Mutating a nanobody against a Methanothrix glutaredoxin domain

The nanobody covered a largely hydrophobic surface on a glutaredoxin domain-containing protein from Methanothrix, made up of an exposed beta strand and the loops and helices around it. All structures and binding outcomes here were predicted by computation, and none was measured.

Target sequence: MMERRALPGQILREDKMRKNILYAKRDCENGKRLARLLERAKLKFEKRDLESNEAISQLKSLGICSITSPVLLMDDNPIRFLDSSCFRTIGDKDLLAMIR

Starting nanobody: QVQLVESGGGLVQAGGTLKLSCAASGSISSIALMAWYRQAPGKQRELVASITDDGKMTYADSVKGRFTISKDNAENTLYLRMNSLKPEDTAVYYCKALQQEGRGYTLYWGQGTQVTVSS

In silico complex, binder last:
């Protein structure tokens, strides 16, 4: 089935839609698990590397100071996020319900 | 939803005192932490002080001994008493609430209140 519109993704970011951002270290198994879950569910998200100074600075500017991998940010109004402690207690079904 | 409204900012001479207030309203029973942040022109927003729902307080090194965070649970109001103010304390001060309702976190910010400390 053809999309009605195919545009360069970088230019037409969903400015009025919620953006999901996954912050994780490269070798984080929980980060990889979450990325695969989001991909299987066909949920759009952007990955950022928690080992970068830019990603750490972004999270700190939002007031997220206890930074452990992974963090899923739902850049909504208000901003929501899940940190590493949430992923140990939330099953995949419930996690997807929170994101959707 | 939680709404945060700051007040109490203004112009004060160095060595002076101000008390900031942040009134919280809405679904406030699930707030796990409240905090004061500040942002000076050209700088990143930085933590000033925080208080958890069980009363644990944290202060930035630059304000220890001068600033006191407190919360009135009956009135759902966060306070910052600022003593011995210095020009470097000049900033917009923001109230933050971290809400947790079992499945994750929601961040709320107030609109900020200006504090200006003159020499």
């Amino acid at each position: 089935m053809m999309e009605r519109r195919a545009l360069p993704g970088q230019i037409l970011r969903e400015d009025k839609m919620r953006k999901n951002i996954l912050y994780a270290k490269r070798d984080c198994e929980n980060g990889k698990r979450l990325a695969r879950l989001l991909e299987r569910a066909k949920l759009k998200f952007e990955k950022r590397d928690l080992e970068s100074n830019e990603a750490i600075s972004q999270l700190k500017s939002l007031g997220i100071c206890s930074i452990t991998s992974p963090v899923l940010l739902m850049d909504d109004n208000p901003i929501r996020f899940l940190d590493s402690s949430c992923f140990r207690t939330i099953g995949d079904k419930d996690l997807l319900a929170m994101i959707r | 939803q939680v709404q945060l409204v700051e007040s109490g900012g203004g112009l004060v001479q160095a060595g002076g005192t101000l008390k900031l207030s942040c009134a919280a309203s809405g679904s406030i029973s699930s707030i796990a932490l409240m905090a004061w942040y500040r942002q000076a022109p050209g700088k990143q927003r930085e933590l000033v002080a925080s208080i958890t729902d069980d009363g644990k307080m944290t202060y930035a090194d630059s304000v220890k001994g001068r600033f006191t965070i407190s919360k009135d649970n009956a009135e759902n109001t966060l306070y910052l008493r600022m003593n011995s103010l210095k020009p470097e304390d000049t900033a917009v001060y923001y109230c933050k609430a971290l809400q947790q309702e079992g499945r994750g976190y929601t961040l709320y910010w107030g609109q900020g209140t200006q504090v200006t400390v003159s020499s």

Residues are numbered sequentially along each chain, not by an antibody scheme. At the start, the binder's CDR3 ran alongside the target strand, with Tyr105 and Leu107 making backbone hydrogen bonds to target Phe81 and Ile79, respectively. Framework residues Tyr37 and Trp109 rested on target Gly63 and Leu62. Each candidate was made by mutating the running best, initially this starting nanobody.

The first candidate was Tyr105Phe + Leu107Trp. Besides pairing with the strand, Tyr105 had packed against target Phe81 and Asp83, and Leu107 against Ile64, Ile79 and Phe81. The binder bearing both was predicted to stick far worse than the running best. It had no reliable pose, perhaps because tryptophan was too bulky, though the two effects could not be separated.

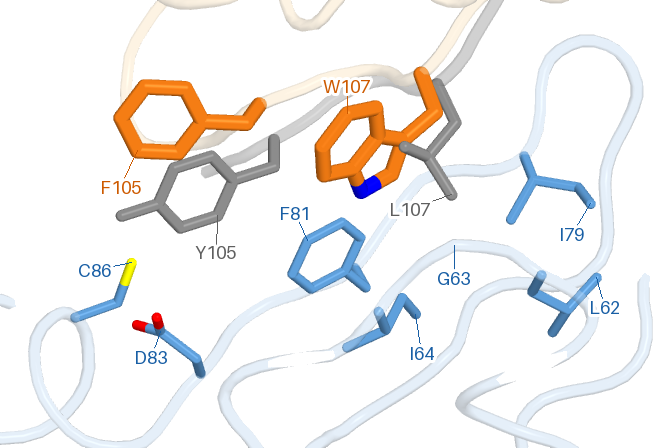
Tyr105Phe + Leu107Trp laid onto the earlier pose near target Ile79, Phe81 and Asp83, with old side chains gray, new ones orange and target residues blue. Dashes in these pictures mark polar contacts in a single prediction; the discussion ignores those that don't recur across predictions.

Lys96Met changed a CDR3 residue that hydrogen bonded to the backbone of target Gly63. With it in place, predicted binding was far weaker than for the running best. No dependable complex emerged. Methionine has much of lysine's reach but no amine, so that polar contact probably mattered.

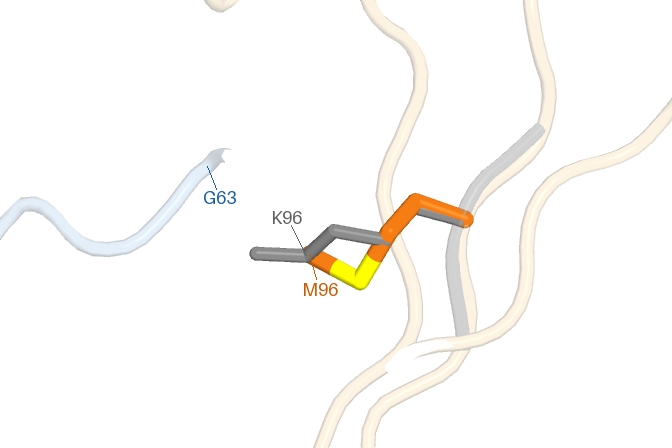
Lys96Met laid onto the earlier pose beside target Gly63.

Arg103Phe + Leu107Ile replaced a CDR3 arginine lying on target Met98 and the leucine against Ile64, Ile79 and Phe81. Predicted binding improved, and this became the running best. Phe103 reached target Thr89 and Ile90 as well as Met98, while Ile107 kept the leucine's contacts. A ring plausibly suited that greasy patch, and isoleucine favors strand conformations, so either could have contributed.

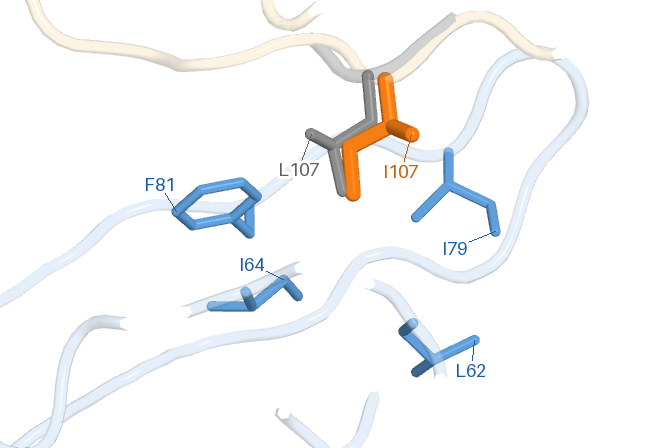
Leu107Ile among target Leu62, Ile64, Ile79 and Phe81.

Tyr105Gln + Ile107Tyr altered the two residues paired with target Phe81 and Ile79. This candidate was expected to stick far worse than the running best. It could not be placed with confidence; crowding by the new tyrosine was one possible cause, and loss of the old ring another.

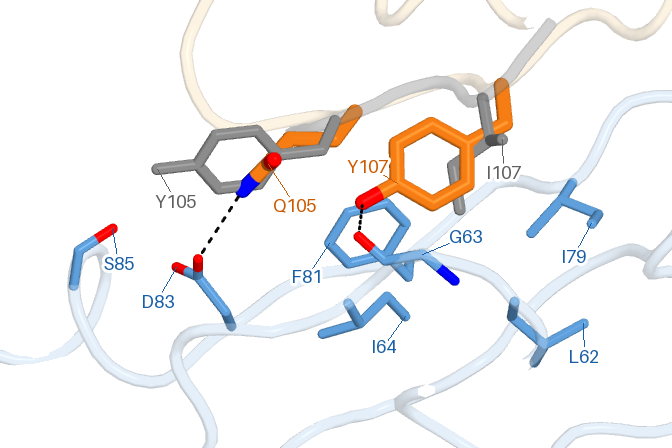
Tyr105Gln + Ile107Tyr near target Ile64, Ile79, Phe81 and Asp83.

In Leu98Ser + Phe103Leu, the binder's Leu98 had touched target Phe81, and its Phe103 had covered target Thr89, Ile90 and Met98. With both mutations, computed binding was much weaker. The pose became uncertain, possibly because hydrophobic surface had been trimmed in two places at once.

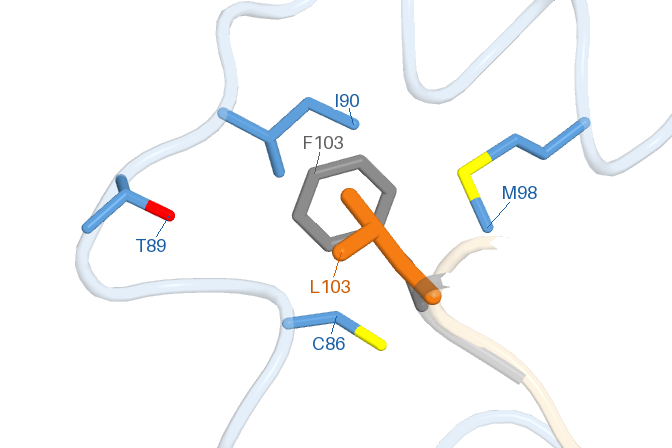
Phe103Leu with target Cys86, Thr89, Ile90 and Met98.

Gln99Leu + Thr106Ile changed a CDR3 glutamine with no persistent target contact and a threonine lying against target Pro78 and Arg80. Modelled binding improved, and both mutations were carried forward. Ile106 kept the same partners, Leu99 still had none, and framework Gln44 gained a hydrogen bond to target Ser57. Isoleucine retains threonine's beta branch and adds nonpolar surface, which may have helped, though an indirect effect of Leu99 could not be excluded.

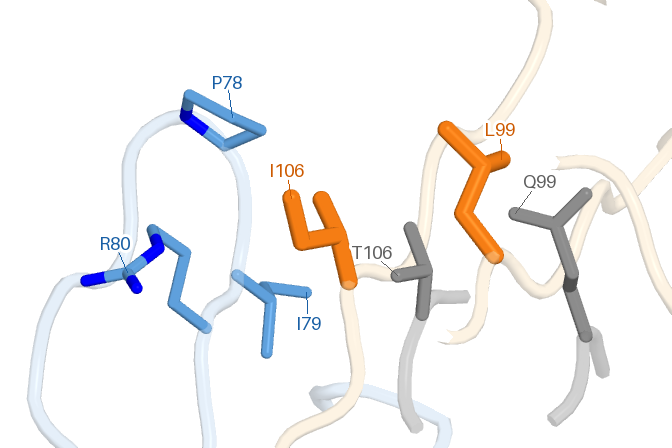
Gln99Leu + Thr106Ile, shown with target Pro78, Ile79 and Arg80.

Ile106Lys put a charge on the residue facing target Pro78 and Arg80. The resulting binder was predicted to stick far worse than the running best. Lysine still touched both, and binder Gln44 gained contacts with target Ser61 and the backbone of Ser57. Repulsion from Arg80 and loss of the beta branch were likely costs.

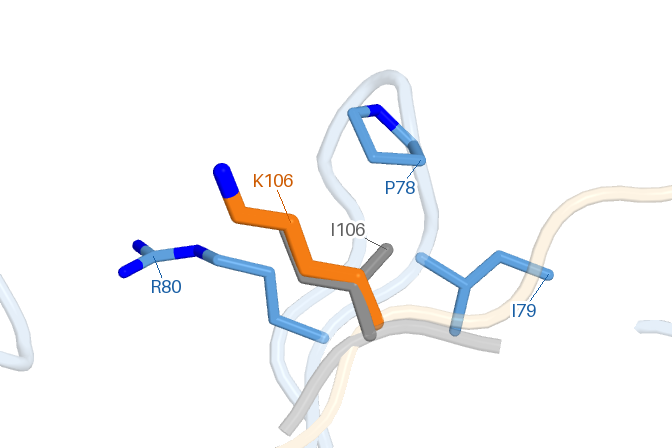
Ile106Lys beside target Pro78, Ile79 and Arg80.

Ile106Leu offered target Pro78 and Arg80 an isomer of the same side chain. With leucine there, predicted binding was weaker than for the running best. The partners were unchanged and did not explain the drop, but moving the branch away from the backbone may have made the strand conformation less favorable.

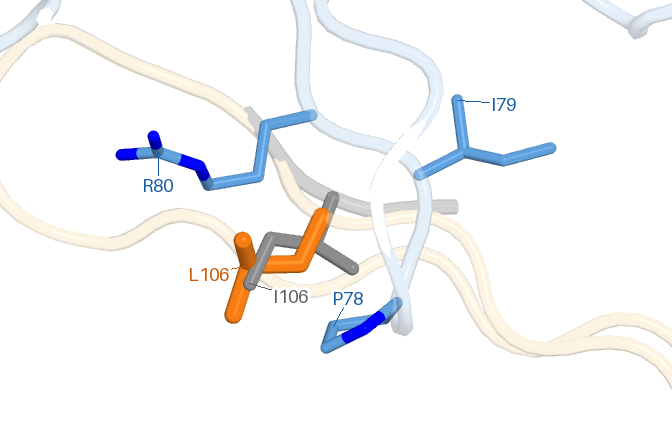
Ile106Leu beside target Pro78, Ile79 and Arg80.

Ile107Phe changed a side chain that now sat against target Gly63, Ile79 and Phe81. Computed binding worsened sharply, leaving no convincing pose. This single mutation suggested that the site had little room for a ring, consistent with the earlier pairs containing tryptophan or tyrosine there.

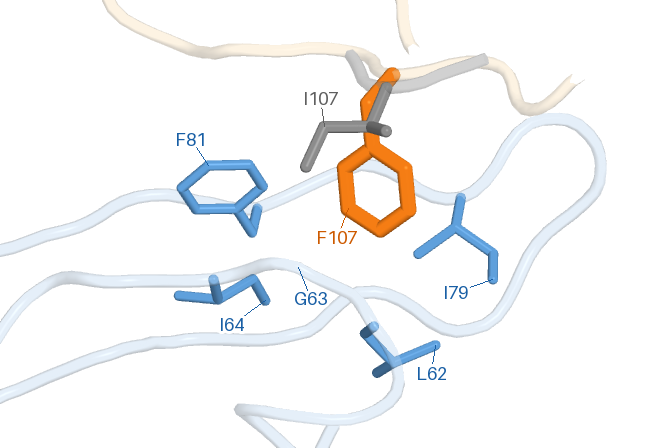
Ile107Phe among target Gly63, Ile64, Ile79 and Phe81.

Ile106Trp + Ile107Val enlarged the residue on target Pro78 and Arg80 and shortened the one on Gly63, Ile79 and Phe81. The binder bearing them was expected to stick far worse than the running best. Its placement was unreliable, and either excess bulk at 106 or lost packing at 107 could have been responsible.

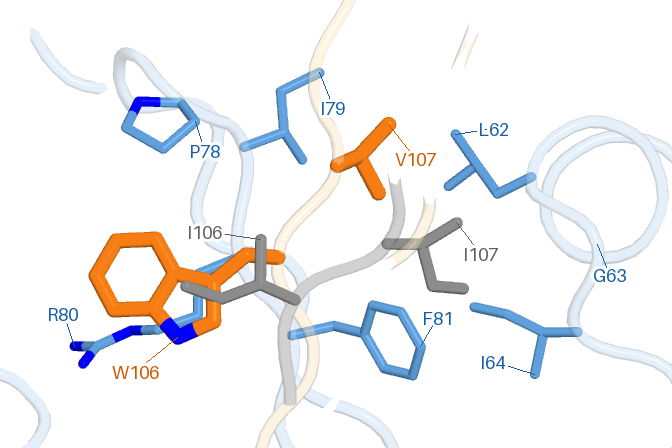
Ile106Trp + Ile107Val along target Pro78, Ile79, Arg80 and Phe81.

Ile106Tyr changed only the residue over target Pro78 and Arg80. With it in place, modelled binding was far weaker. Tyrosine kept both partners and binder Phe103 picked up target Cys86, but binder Gln44 lost its hydrogen bond to target Ser57. The position again seemed to prefer a compact, beta-branched side chain.

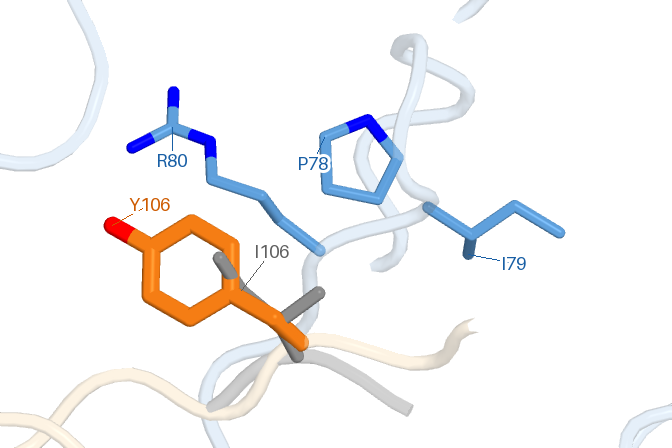
Ile106Tyr beside target Pro78, Ile79 and Arg80.

Tyr105Trp + Tyr108Met replaced two CDR3 tyrosines that lay on target Phe81 and Pro78, respectively. Predicted binding worsened. Both new residues preserved those contacts, and Trp105 even added a hydrogen bond to target Asp83, so the contacts left the decline unexplained.

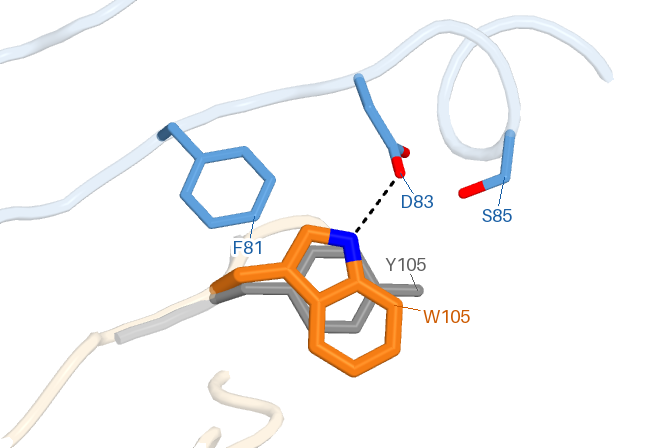
Tyr105Trp near target Phe81, Asp83 and Ser85.

Phe103Leu came next by itself, at a ring then touching target Ile90 and Met98. This binder was predicted to stick less well than the running best. Leucine kept both partners, and binder Glu101 gained a salt bridge to target Arg80. The broader phenylalanine probably covered the patch more fully. The milder drop than with Leu98Ser + Phe103Leu hinted that binder Leu98 mattered too, although the backgrounds differed.

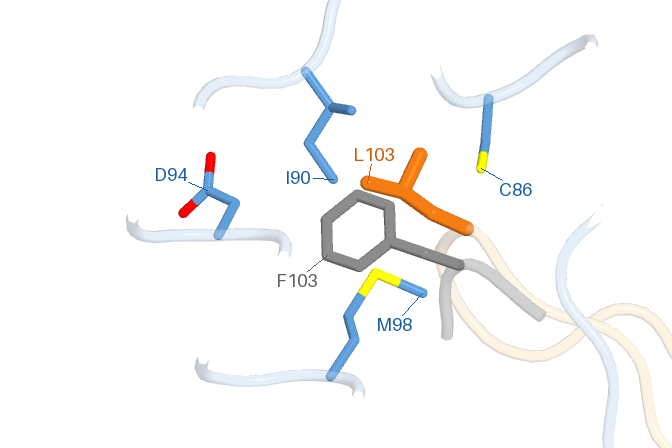
Phe103Leu with target Cys86, Ile90, Asp94 and Met98.

Tyr105Arg + Ile107Gly exchanged the tyrosine on target Phe81 and the isoleucine on Gly63, Ile79 and Phe81. With the pair in place, computed binding was far weaker, and no trustworthy pose remained. Glycine removes side-chain packing and loosens a strand, which could have masked whatever arginine did.

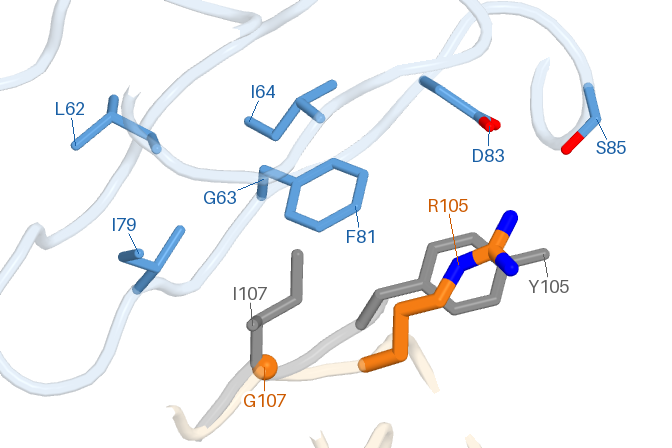
Tyr105Arg + Ile107Gly laid onto the earlier pose near target Ile79, Phe81 and Asp83.

Tyr105Lys changed just the tyrosine that packed and paired with target Phe81. Predicted binding improved, making this the running best. Lys105 kept both interactions and added a salt bridge to target Asp83 and a hydrogen bond to Ser85, while binder Phe103 gained target Cys86. Lysine apparently suited both parts of the site, its hydrocarbon stem lying on the ring and its amine reaching the polar residues beyond.

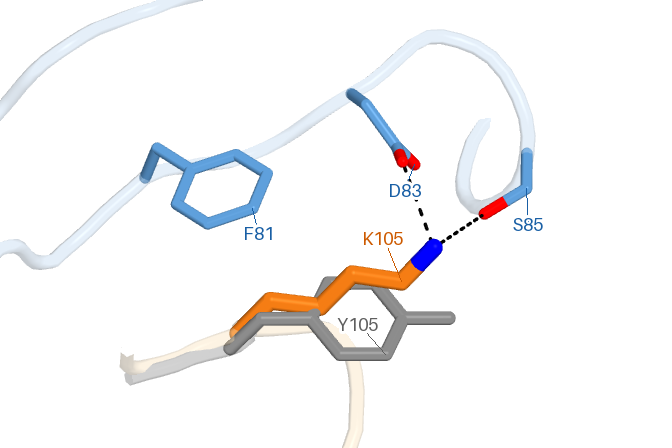
Tyr105Lys near target Phe81, Asp83 and Ser85.

Lys96Gln replaced the lysine that both hydrogen bonded to and leaned on target Gly63. The binder bearing it was expected to stick worse than the running best. Glutamine retained the hydrogen bond but lost the packing. Together with the methionine result, this suggested a need for a hydrogen bond donor, preferably a long, charged one.

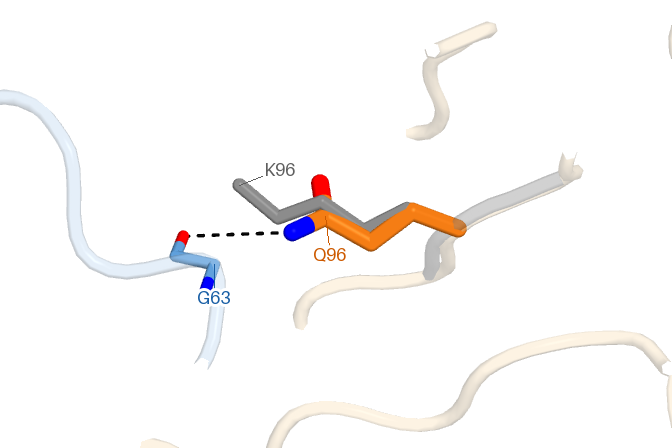
Lys96Gln beside target Gly63, with the old binder laid onto the new pose.

Gly104Leu added a side chain where CDR3 had only grazed target Phe81, Leu82 and Met98. With it in place, predicted binding was about the same, and the running best kept its glycine. Leucine packed against target Arg80, a gain perhaps offset by the loss of glycine's backbone freedom.

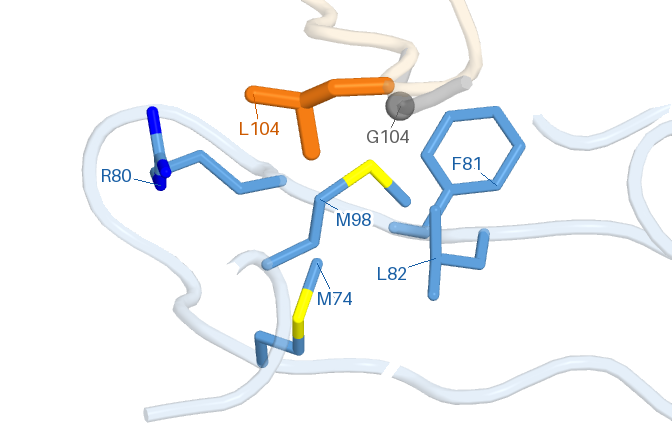
Gly104Leu among target Met74, Arg80, Phe81, Leu82 and Met98.

Lys56Arg altered a CDR2 residue with no lasting contact with the target. Modelled binding held, and the mutation was not kept. Arginine made no regular contact either, as one might expect of a conservative change outside the interface.

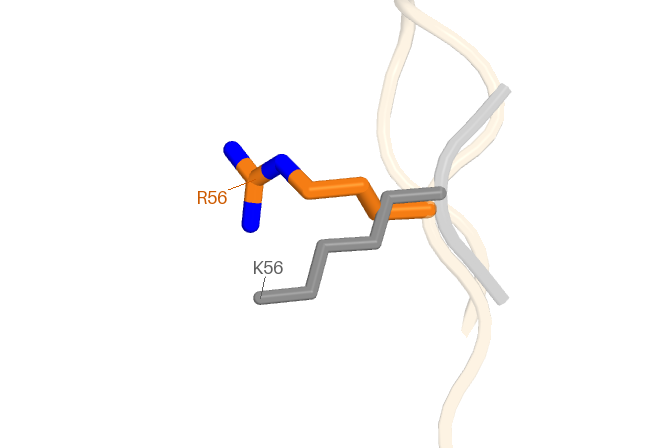
Lys56Arg, with no target residue near enough to be drawn.

The best design overall carried Gln99Leu + Arg103Phe + Tyr105Lys + Thr106Ile + Leu107Ile. It was predicted to bind far better than the starting nanobody, with a confidently modelled interface.

Final nanobody: QVQLVESGGGLVQAGGTLKLSCAASGSISSIALMAWYRQAPGKQRELVASITDDGKMTYADSVKGRFTISKDNAENTLYLRMNSLKPEDTAVYYCKALLQEGFGKIIYWGQGTQVTVSS

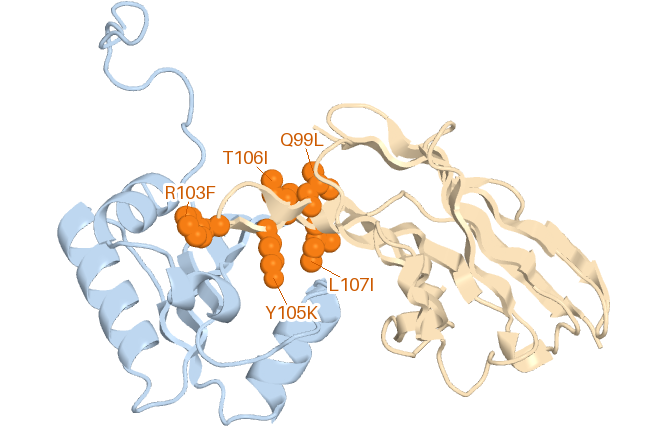
The whole final complex, with the target pale blue, the binder pale orange and side chains that differ from the start as orange spheres.

The predictions favored a CDR3 that paired with the target strand through the backbones of binder residues 105 and 107. Position 105 did best with lysine, lying across target Phe81 to reach Asp83 and Ser85. Position 107 suited a medium aliphatic side chain such as isoleucine, and 106 preferred beta-branched isoleucine against target Pro78 and Arg80. On either side, binder Phe103 covered the patch around target Ile90 and Met98, and binder Lys96 held the backbone of target Gly63. The binder's Leu98, Tyr108 and Trp109 completed the packing. The predictions argued against a ring at 107, against lysine, leucine or tyrosine at 106, against shrinking Phe103 and against removing the amine at 96. Glycine at 107 and serine at 98 also looked best avoided, though each was tried only alongside another mutation.